# Reading a minibinder interface on the Rep protein of Acinetobacter baumannii

Target, protein Rep: MTEKRREELKKGLETWKNVHRGSVMLLTLTFSHSQSESLKSLLERQRKAYKIFLETTKVKEIFKHFGVKYKIRSLEATYGQNGWHPHFHILLLGYFKIEDLMFRDLLAELWIKSCVRAGLNAPSMTHGLDLRDGTYADQYVSKWG

Starting binder, 63 residues: MKDKIEVFVKLAEKVLKFMKKRGIKAEDVPVRVGLIEDDDNGFMYADIKDKDGNTIKRIPVTL

The predicted pose of the binder on its target:
């Protein structure tokens, strides 16, 4: 089941790049956590923060500029000394130029505001959001599961 | 149909129980639980990975 779904995602990404001549960016969203907070409560607030972020007018304008057609979201949580660390990896399927990476800081500011509005501790500008080229996302997808 | 967050949390609890039973320390062996979503469906996985990202153990998931 999971193997079949991974293969479908890989083929979809190949079609997007080779047939539609699309590009891919990898957006990673994280937030600050507290050991006293349940994983369920953290994930619910993260879902709310993500919705606020995507509904933000400026985020919509930036994604329109990127030409985003499709989004593939992976919710992951890793376990460490301070408990669970959930984060999103989002593949943005659009038409990107390398200079579009300059929007990273503006998106990070908007993400921090979205986290605060959702009742989360504010992440840092450095760790809250990462935006990078996702051209080789097939390698990343194979590690998702 | 169950809420995906609740299923995710239950899977995370299963992974921690597995690690505790086997004496695996979280600082020694990174553990990841994931959910991939698209327009039609989501699927879930739980992997115990080494520091290089290789899967040591995969726990089956039913949604």
């Amino acid at each position: 089941m999971t193997e079949k779904r991974r293969e479908e995602l890989k083929k979809g990404l190949e079609t997007w790049k080779n047939v539609h001549r699309g590009s891919v960016m990898l957006l990673t969203l994280t937030f600050s956590h507290s050991q006293s907070e349940s994983l369920k409560s953290l994930l619910e607030r993260q879902r709310k923060a993500y919705k606020i972020f995507l509904e933000t007018t400026k985020v919509k304008e930036i994604f329109k500029h990127f030409g985003v057609k499709y989004k593939i979201r992976s919710l992951e949580a890793t376990y460490g000394q301070n408990g669970w660390h959930p984060h999103f990896h989002i593949l943005l399927l659009g038409y990107f130029k390398i200079e579009d990476l300059m929007f990273r800081d503006l998106l990070a500011e908007l993400w921090i505001k979205s986290c605060v509005r959702a009742g989360l501790n504010a992440p840092s500008m450095t760790h809250g959001l990462d935006l990078r080229d996702g051209t080789y996302a097939d390698q990343y997808v194979s590690k998702w599961g | 149909m169950k809420d995906k967050i609740e299923v995710f949390v239950k899977l995370a609890e299963k992974v921690l129980k597995f690690m505790k039973k086997r004496g695996i320390k979280a600082e020694d062996v990174p553990v990841r639980v994931g959910l991939i979503e698209d327009d039609d469906n989501g699927f879930m996985y739980a992997d115990i990975k080494d520091k290089d990202g290789n899967t040591i153990k995969r726990i089956p998931v039913t949604l």

Every structure here, and every effect on binding, is a computer prediction and not a measurement.

## The third strand and the tail

Trial 1 makes the mutation P60M in the binder's third strand. The baseline is the starting design, which has no placement on the target that the prediction is sure of, so no contacts can be named for P60. Is P60M expected to be affinity-enhancing or affinity-reducing?

Result: Expected to be enhancing. The binder now has a modelled position on the target, with M60 lying against the target's T2. Proline is rigid and lacks the backbone NH that strands use for pairing, so methionine probably suits a strand better. P60M joins the baseline.

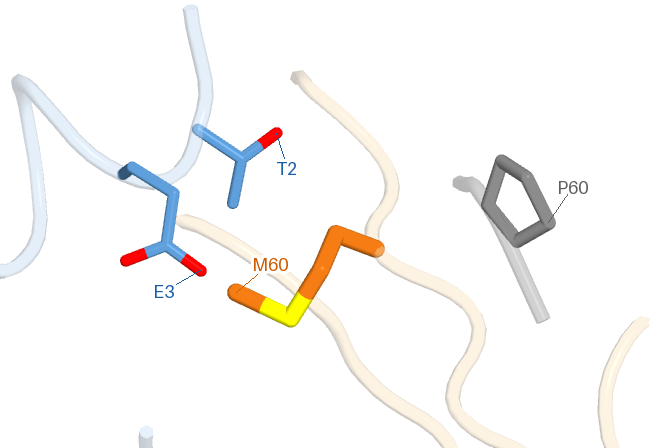
P60M beside target residues T2 and E3, with the old side chain in gray, the new one in orange and the target in blue. Dashes in these pictures mark polar contacts in a single prediction; the text goes by what most predictions agree on, which may be fewer bonds.

Trial 2 pairs I36F + L63K. In the baseline, I36 on the first strand touches the target's S74 and W144, while L63, at the tail, hydrogen-bonds to the target's R5 through its own backbone. In which direction is the pair predicted to push binding?

Result: Downward. F36 leaves S74 and W144 for the target's L9 and V141, and K63 has no lasting contact. Binder residues D38 and R58 also lose their contacts with L9 and G145, although F8 and N41 gain some. Lysine carries the same positive charge as R5, which may count against it, but the trial cannot separate the two mutations. The baseline stays as it was.

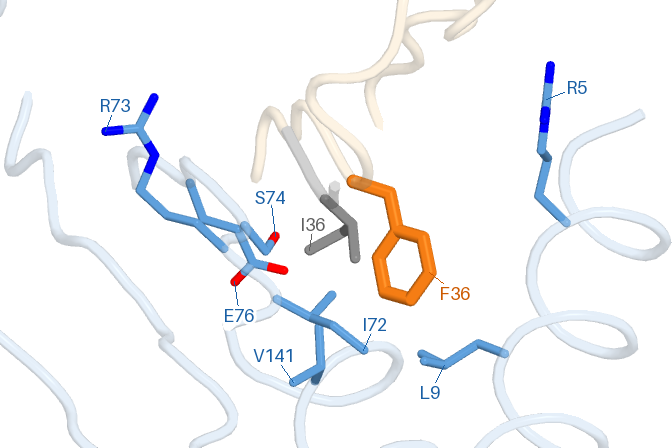
I36F near target residues L9, S74 and V141.

## The first strand and its neighbors

Trial 3 pairs V9M + V33K. V9, on the binder's helix, rests against the target's L39 and K40. V33, on the first strand, pairs backbone to backbone with the target's A77 and covers W84. What is this pair predicted to do to the strength of the complex?

Result: It weakens it. The model no longer settles on a reliable placement, so there are no new contacts to describe. V33K puts a charge where a greasy side chain had faced W84, a likely source of trouble, though V9M may contribute. Neither mutation is kept.

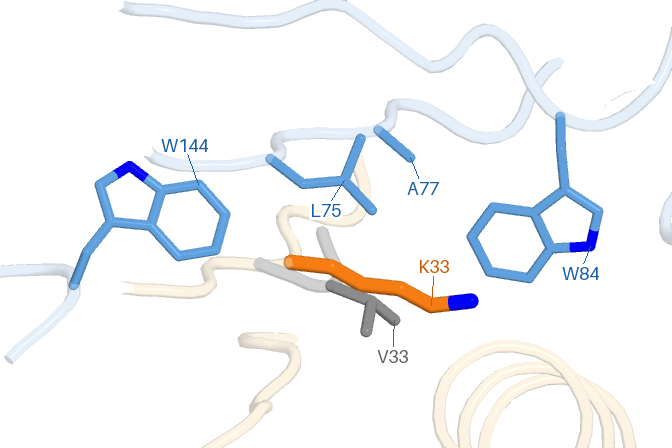
V33K near target residues L75, A77 and W84.

Trial 4 pairs G34V + F43Y. G34, on the first strand, only grazes the target's L75 and E76. F43, on the second strand, sits against the target's T2, R6 and W144. Is the pair likely to be harmful to binding?

Result: No, likely beneficial, as predicted. V34 now rests against E76. Y43 touches T2, R5, R6 and L9, and its side chain hydrogen-bonds to the backbone of W144. Tyrosine keeps the aromatic ring and adds a polar hydroxyl, which may help here; the share owed to V34 is unknown. Both mutations enter the baseline.

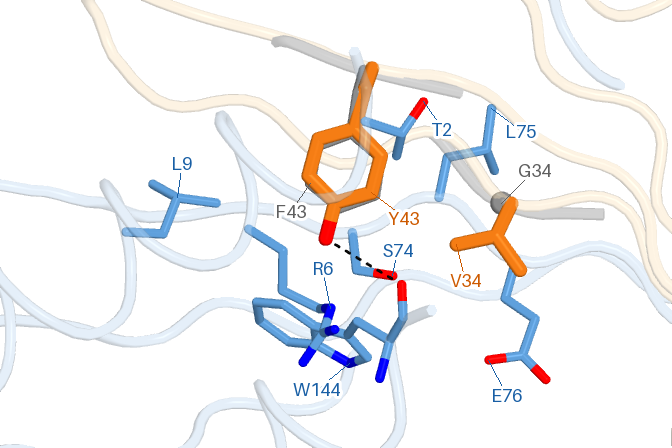
G34V and F43Y near target residues T2, L9, E76 and W144.

Trial 5 pairs E6N + V31I. E6, on the helix, forms a salt bridge with the target's K40. V31, on the first strand, pairs with the backbone of the target's Y79 and covers its side chain. Compared with the baseline, does this version have improved predicted binding?

Result: No, predicted binding is on a par. N6 still reaches K40 through a hydrogen bond, and I31 shifts to W84. Binder R32 loses E76 and T78, while E27 gains Q81. Asparagine is polar enough to keep a link to lysine, which may be why little changes. The baseline is unchanged.

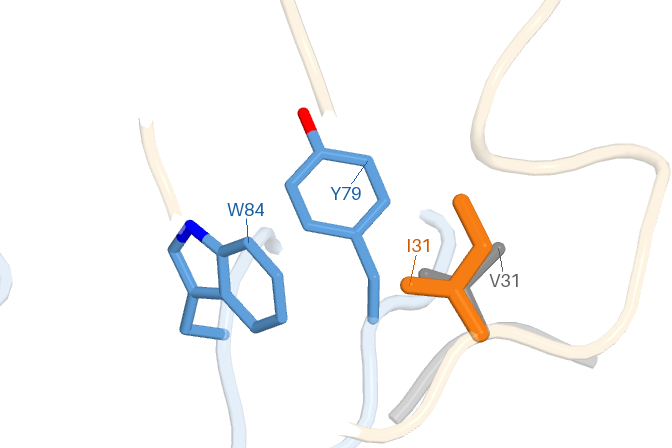
V31I near target residues Y79 and W84.

## Loops and the start of the helix

Trial 6 makes T62D, near the binder's tail, where T62 has only a slight touch on the target's R5. Is T62D expected to be affinity-enhancing or affinity-reducing?

Result: Expected to be neither. D62 settles against the target's M1, not R5, so the opposite charges do not form a lasting contact in the model. Elsewhere, binder E6 comes close to the target's E44, and two negative charges gain nothing from being neighbors. T62 stays.

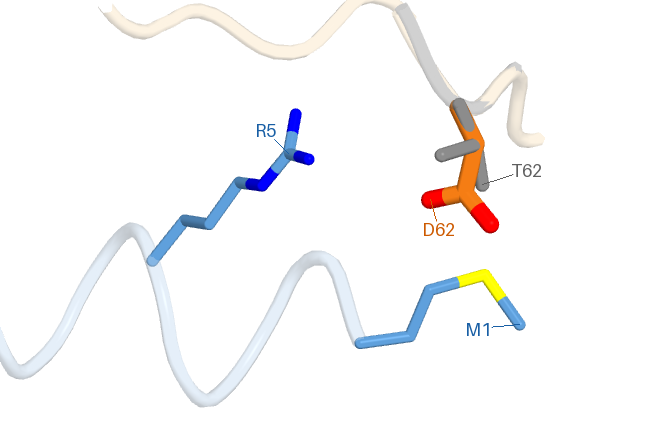
T62D near target residues M1 and R5.

Trial 7 pairs D38P + D39N in the loop after the first strand. D38 rests against the target's L9; D39 has no lasting contact. In which direction is the pair predicted to push binding?

Result: Downward. Neither new residue holds a steady contact, and two neighbors lose one each: I36 leaves S74 and Y43 leaves R6. Proline's rigidity may disturb the loop that positions both strands, though D39N cannot be cleared. The baseline keeps both aspartates.

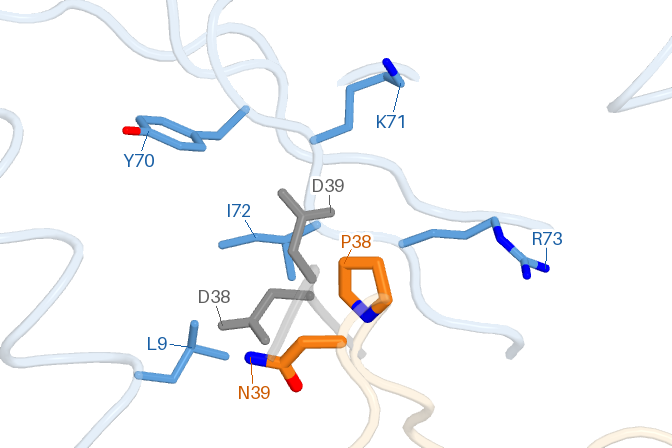
D38P and D39N near target residues L9, K71 and R73.

Trial 8 makes I5P, early in the binder's helix. I5 lies against the target's L43, E44 and R47. What is I5P predicted to do to the strength of the complex?

Result: It weakens it greatly. P5 keeps only R47. Proline fits poorly inside a helix because it cannot supply the usual backbone hydrogen bond, and it is also smaller than isoleucine, so both shape and greasy cover probably suffer. I5 stays.

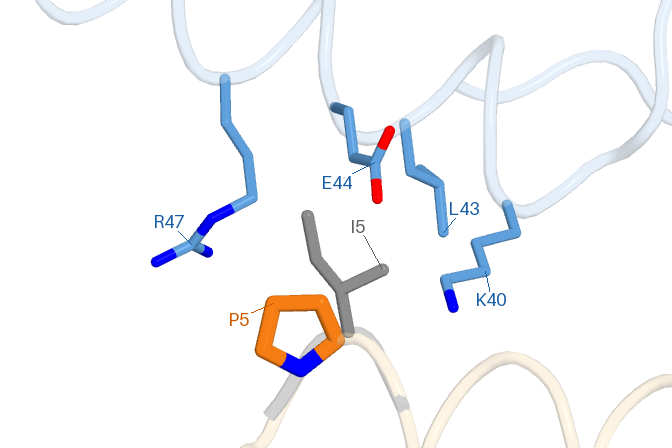
I5P near target residues K40, L43, E44 and R47.

## Strand centers and the helix face

Trial 9 makes I36V, alone, on the first strand. I36 touches the target's S74 and W144. Is I36V likely to be harmful to binding?

Result: No, likely neutral in the prediction. V36 keeps W144 and gives up S74. Valine is slightly smaller but just as greasy, which fits the small effect. The baseline keeps I36.

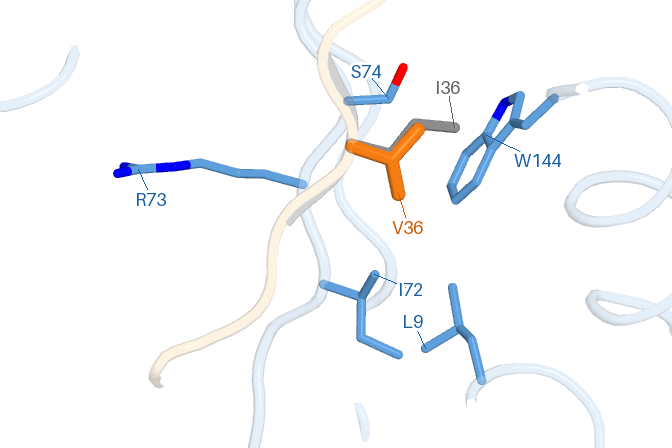
I36V near target residues S74 and W144.

Trial 10 makes L35F, next door on the same strand. L35 pairs backbone to backbone with the target's L75. Compared with the baseline, does the L35F version have improved predicted binding?

Result: No, predicted binding has declined. F35 keeps the pairing and even adds side-chain contact with L75. Yet R32, Y43 and M60 lose their contacts with T78, R6 and T2, while F8, M19 and N41 gain L39, Y79 and R5. The bulkier ring may nudge its neighbors, but the contacts do not settle the matter. L35 stays.

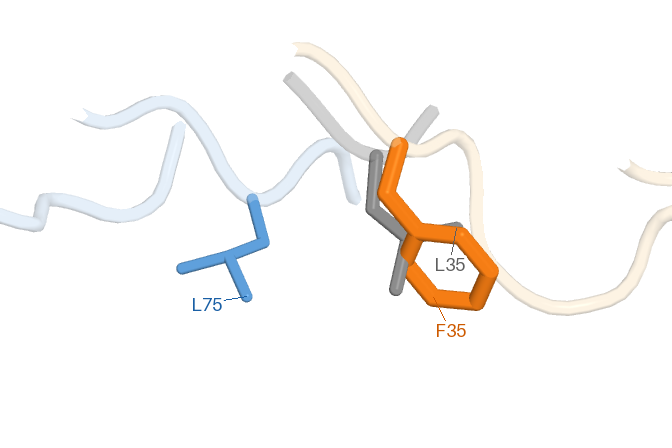
L35F beside target residue L75.

Trial 11 pairs F8V + Y45F. F8, on the helix, covers the target's L43, L75 and A77. Y45, on the second strand, rests against W144 and G145, and its side chain hydrogen-bonds to their backbone. Is the pair expected to be affinity-enhancing or affinity-reducing?

Result: Expected to be strongly reducing. V8 keeps only L43, and F45 keeps its packing but loses the hydrogen bonds. Valine is much smaller than phenylalanine and probably leaves part of the greasy patch bare, though this trial alone cannot divide the blame. Neither mutation is carried forward.

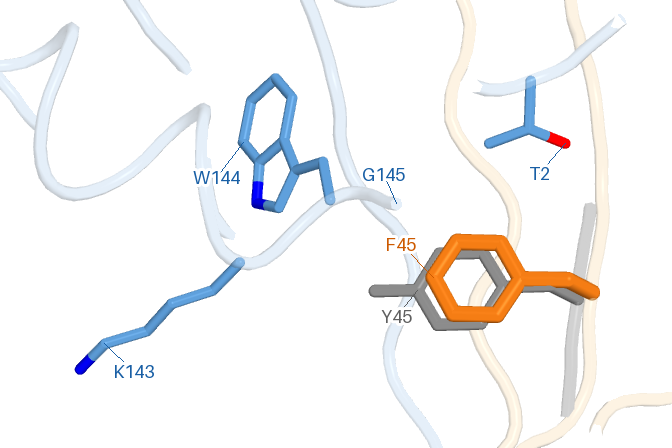
Y45F near target residues T2, W144 and G145.

## Chain ends and the target's aromatic rim

Trial 12 pairs M60I + L63K. M60 lies against the target's T2, and L63 now has only a faint touch on R5. In which direction is the pair predicted to push binding?

Result: Downward. I60 still meets T2, while K63 has no steady partner. R32 loses E76 and T78, and Y43 loses R6; Y45 and T62 gain T2 and M1. Placing lysine near the like-charged R5 is again a plausible drawback, but M60I is not ruled out. The baseline is unchanged.

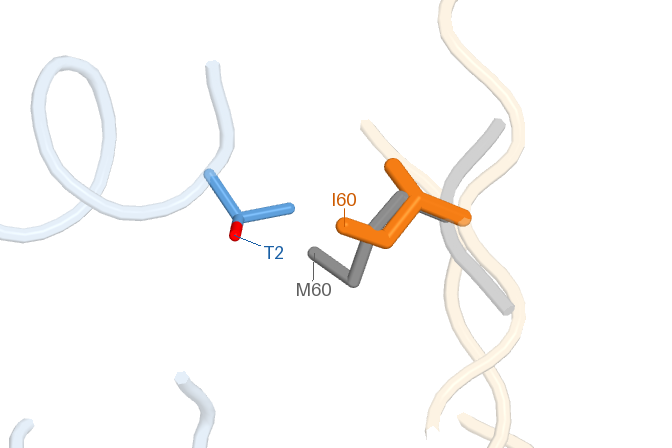
M60I beside target residue T2.

Trial 13 pairs D3E + E6L at the start of the binder. D3 forms a salt bridge with the target's R47, and E6 forms one with K40. What is the pair predicted to do to the strength of the complex?

Result: It weakens it. E3 keeps the charge but finds no steady partner, and L6 only brushes K40. Losing both salt bridges is the likely reason, with no way to weigh one against the other. D3 and E6 stay.

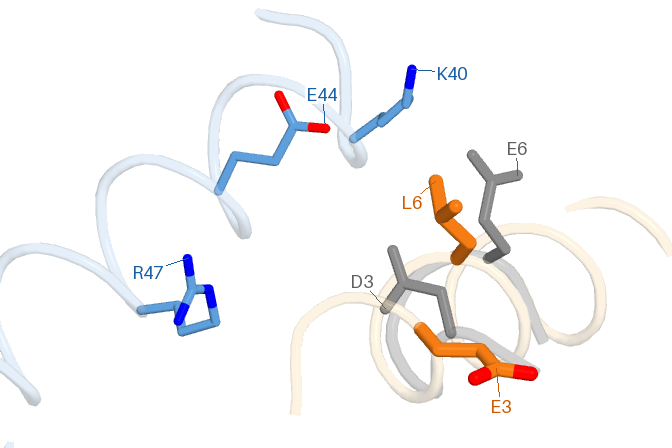
D3E and E6L near target residues K40, E44 and R47.

Trial 14 makes V33M, alone, on the first strand, where V33 pairs with A77 and covers W84. Is V33M likely to be harmful to binding?

Result: Yes, likely harmful, according to the prediction. M33 keeps both contacts, so its own partners do not explain the decline. Around it, R32 loses E76 and T78, and Y43 loses R6. Methionine's longer, more flexible side chain may fit less neatly than valine. V33 stays.

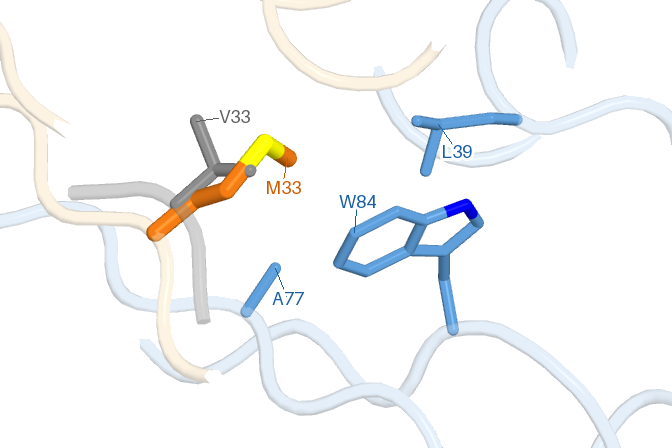
V33M near target residues L39, A77 and W84.

Trial 15 pairs A26V + M60A. A26, in a loop, touches the target's Y79; M60 touches T2. Compared with the baseline, does this version have improved predicted binding?

Result: No, predicted binding is on a par. V26 adds G80 to its contact with Y79, while A60 hardly reaches T2. A small gain of greasy contact at one site may offset a small loss at the other. The baseline keeps A26 and M60.

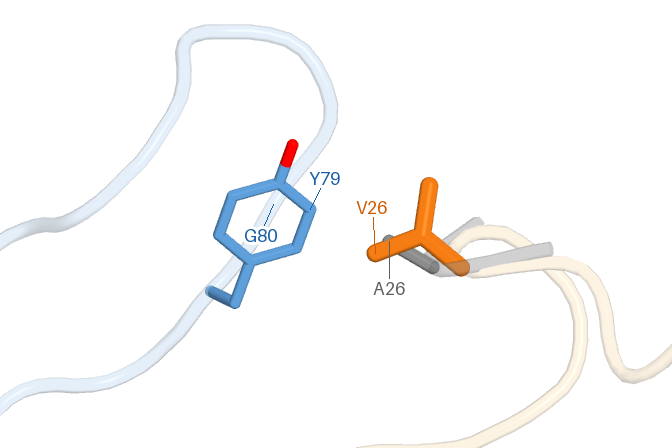
A26V near target residues Y79 and G80.

## The two strands and the helix behind them

Trial 16 pairs I36V + Y45F, two mutations already seen separately. I36 touches S74 and W144; Y45 packs against W144 and G145 and hydrogen-bonds to their backbone. Is the pair expected to be affinity-enhancing or affinity-reducing?

Result: Expected to be enhancing. V36 keeps W144, and F45 keeps W144 and G145 without the hydrogen bonds. Y43 also loses R6. The listed contacts only shrink, so they do not explain the gain. Since I36V alone was neutral, Y45F or the combination probably matters. Both mutations enter the baseline.

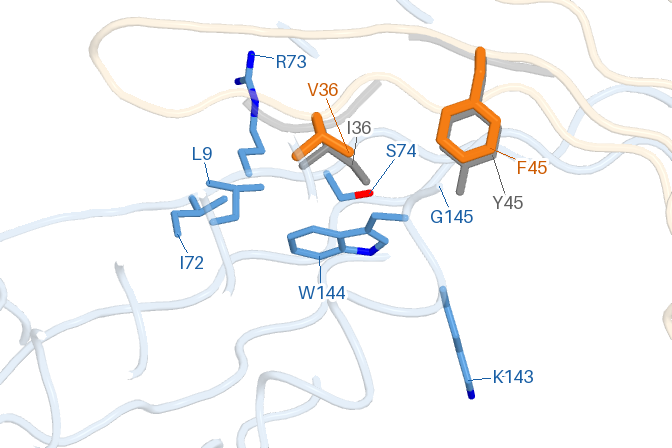
I36V and Y45F near target residues S74, W144 and G145.

Trial 17 pairs V31K + G42A. V31 pairs with the backbone of Y79 and covers its side chain. G42, on the second strand, hydrogen-bonds to R5 through its own backbone. In which direction is the pair predicted to push binding?

Result: Upward. K31 keeps both contacts with Y79, while A42 only skims R5. On the helix, I5, V15 and M19 gain K40, W84 and Y79. Lysine's long carbon chain can lie along an aromatic ring while its charge stays in water, a possible benefit, but G42A may share the credit. Both mutations enter the baseline.

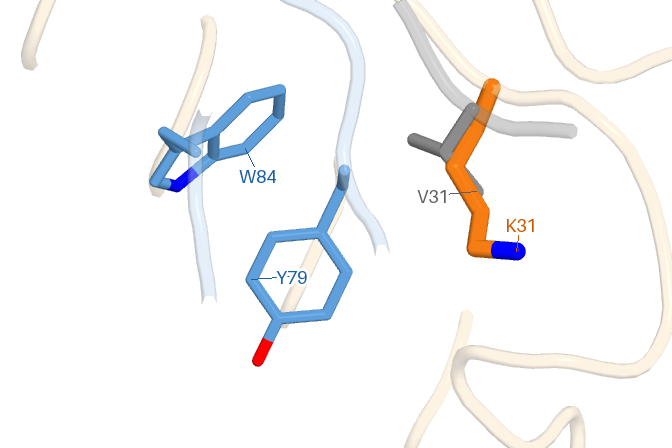
V31K near target residues Y79 and W84.

Trial 18 pairs A12V + F45W. A12, on the helix, sits against the target's W84; F45 rests on W144 and G145. What is the pair predicted to do to the strength of the complex?

Result: It weakens it greatly. V12 adds L39 to W84, but W45 loses G145. I5 leaves K40, and both L16 and M19 leave Y79. Both new side chains are larger, so crowding may push the helix away; which one matters more is unknown. Neither is kept.

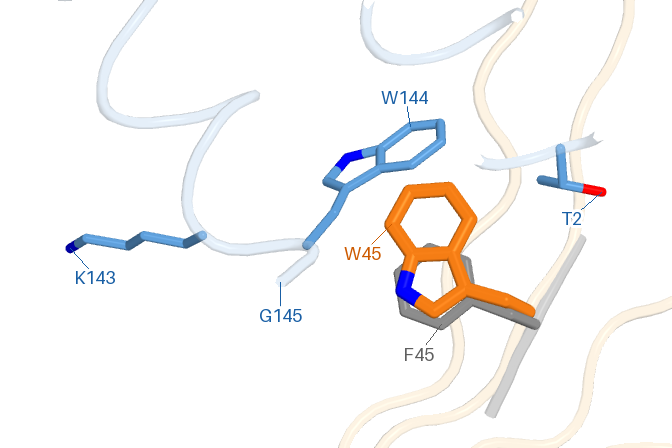
F45W near target residues T2, W144 and G145.

The best design overall is therefore the baseline from trial 17, carrying P60M, G34V, F43Y, I36V, Y45F, V31K and G42A. It is predicted to bind far better than the starting design.

Final binder: MKDKIEVFVKLAEKVLKFMKKRGIKAEDVPKRVVLVEDDDNAYMFADIKDKDGNTIKRIMVTL

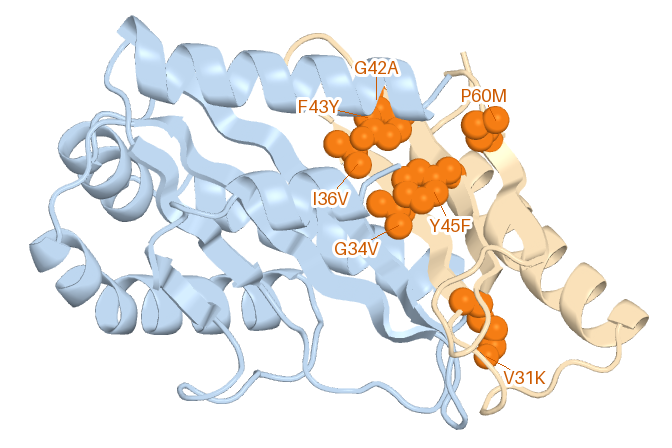
The whole final complex, with the target in pale blue, the binder in pale orange and the side chains that differ from the start as orange spheres.

## What this target wants from a binder

The predictions favor a helix with a greasy face. I5, F8, V9, A12, V15, L16 and M19 cover a patch that includes L39, L43, L75, A77, Y79 and W84 of the target. Proline at 5 is strongly disfavored. Cutting F8 down to valine, or enlarging A12, appears only in pairs that fare much worse, so caution is sensible there. At the helix's start, acidic D3 and E6 suit the basic R47 and K40; asparagine at 6 seems tolerable.

The first strand should pair with the target's strand from R73 to Y79. Valine is the best choice tried at 33, and leucine beats phenylalanine at 35. Position 36 accepts isoleucine or valine, while phenylalanine is doubtful. Lysine at 31 and valine at 34 each arrive in a favorable pair.

On the second strand, aromatic residues suit the area around W144: tyrosine at 43 and phenylalanine at 45, with tryptophan at 45 doubtful. At 60, methionine improves on proline, though alanine costs little in its one pairing. Lysine at 63, near R5, fares badly in both of its pairs and is best avoided, as is altering the loop at D38 and D39.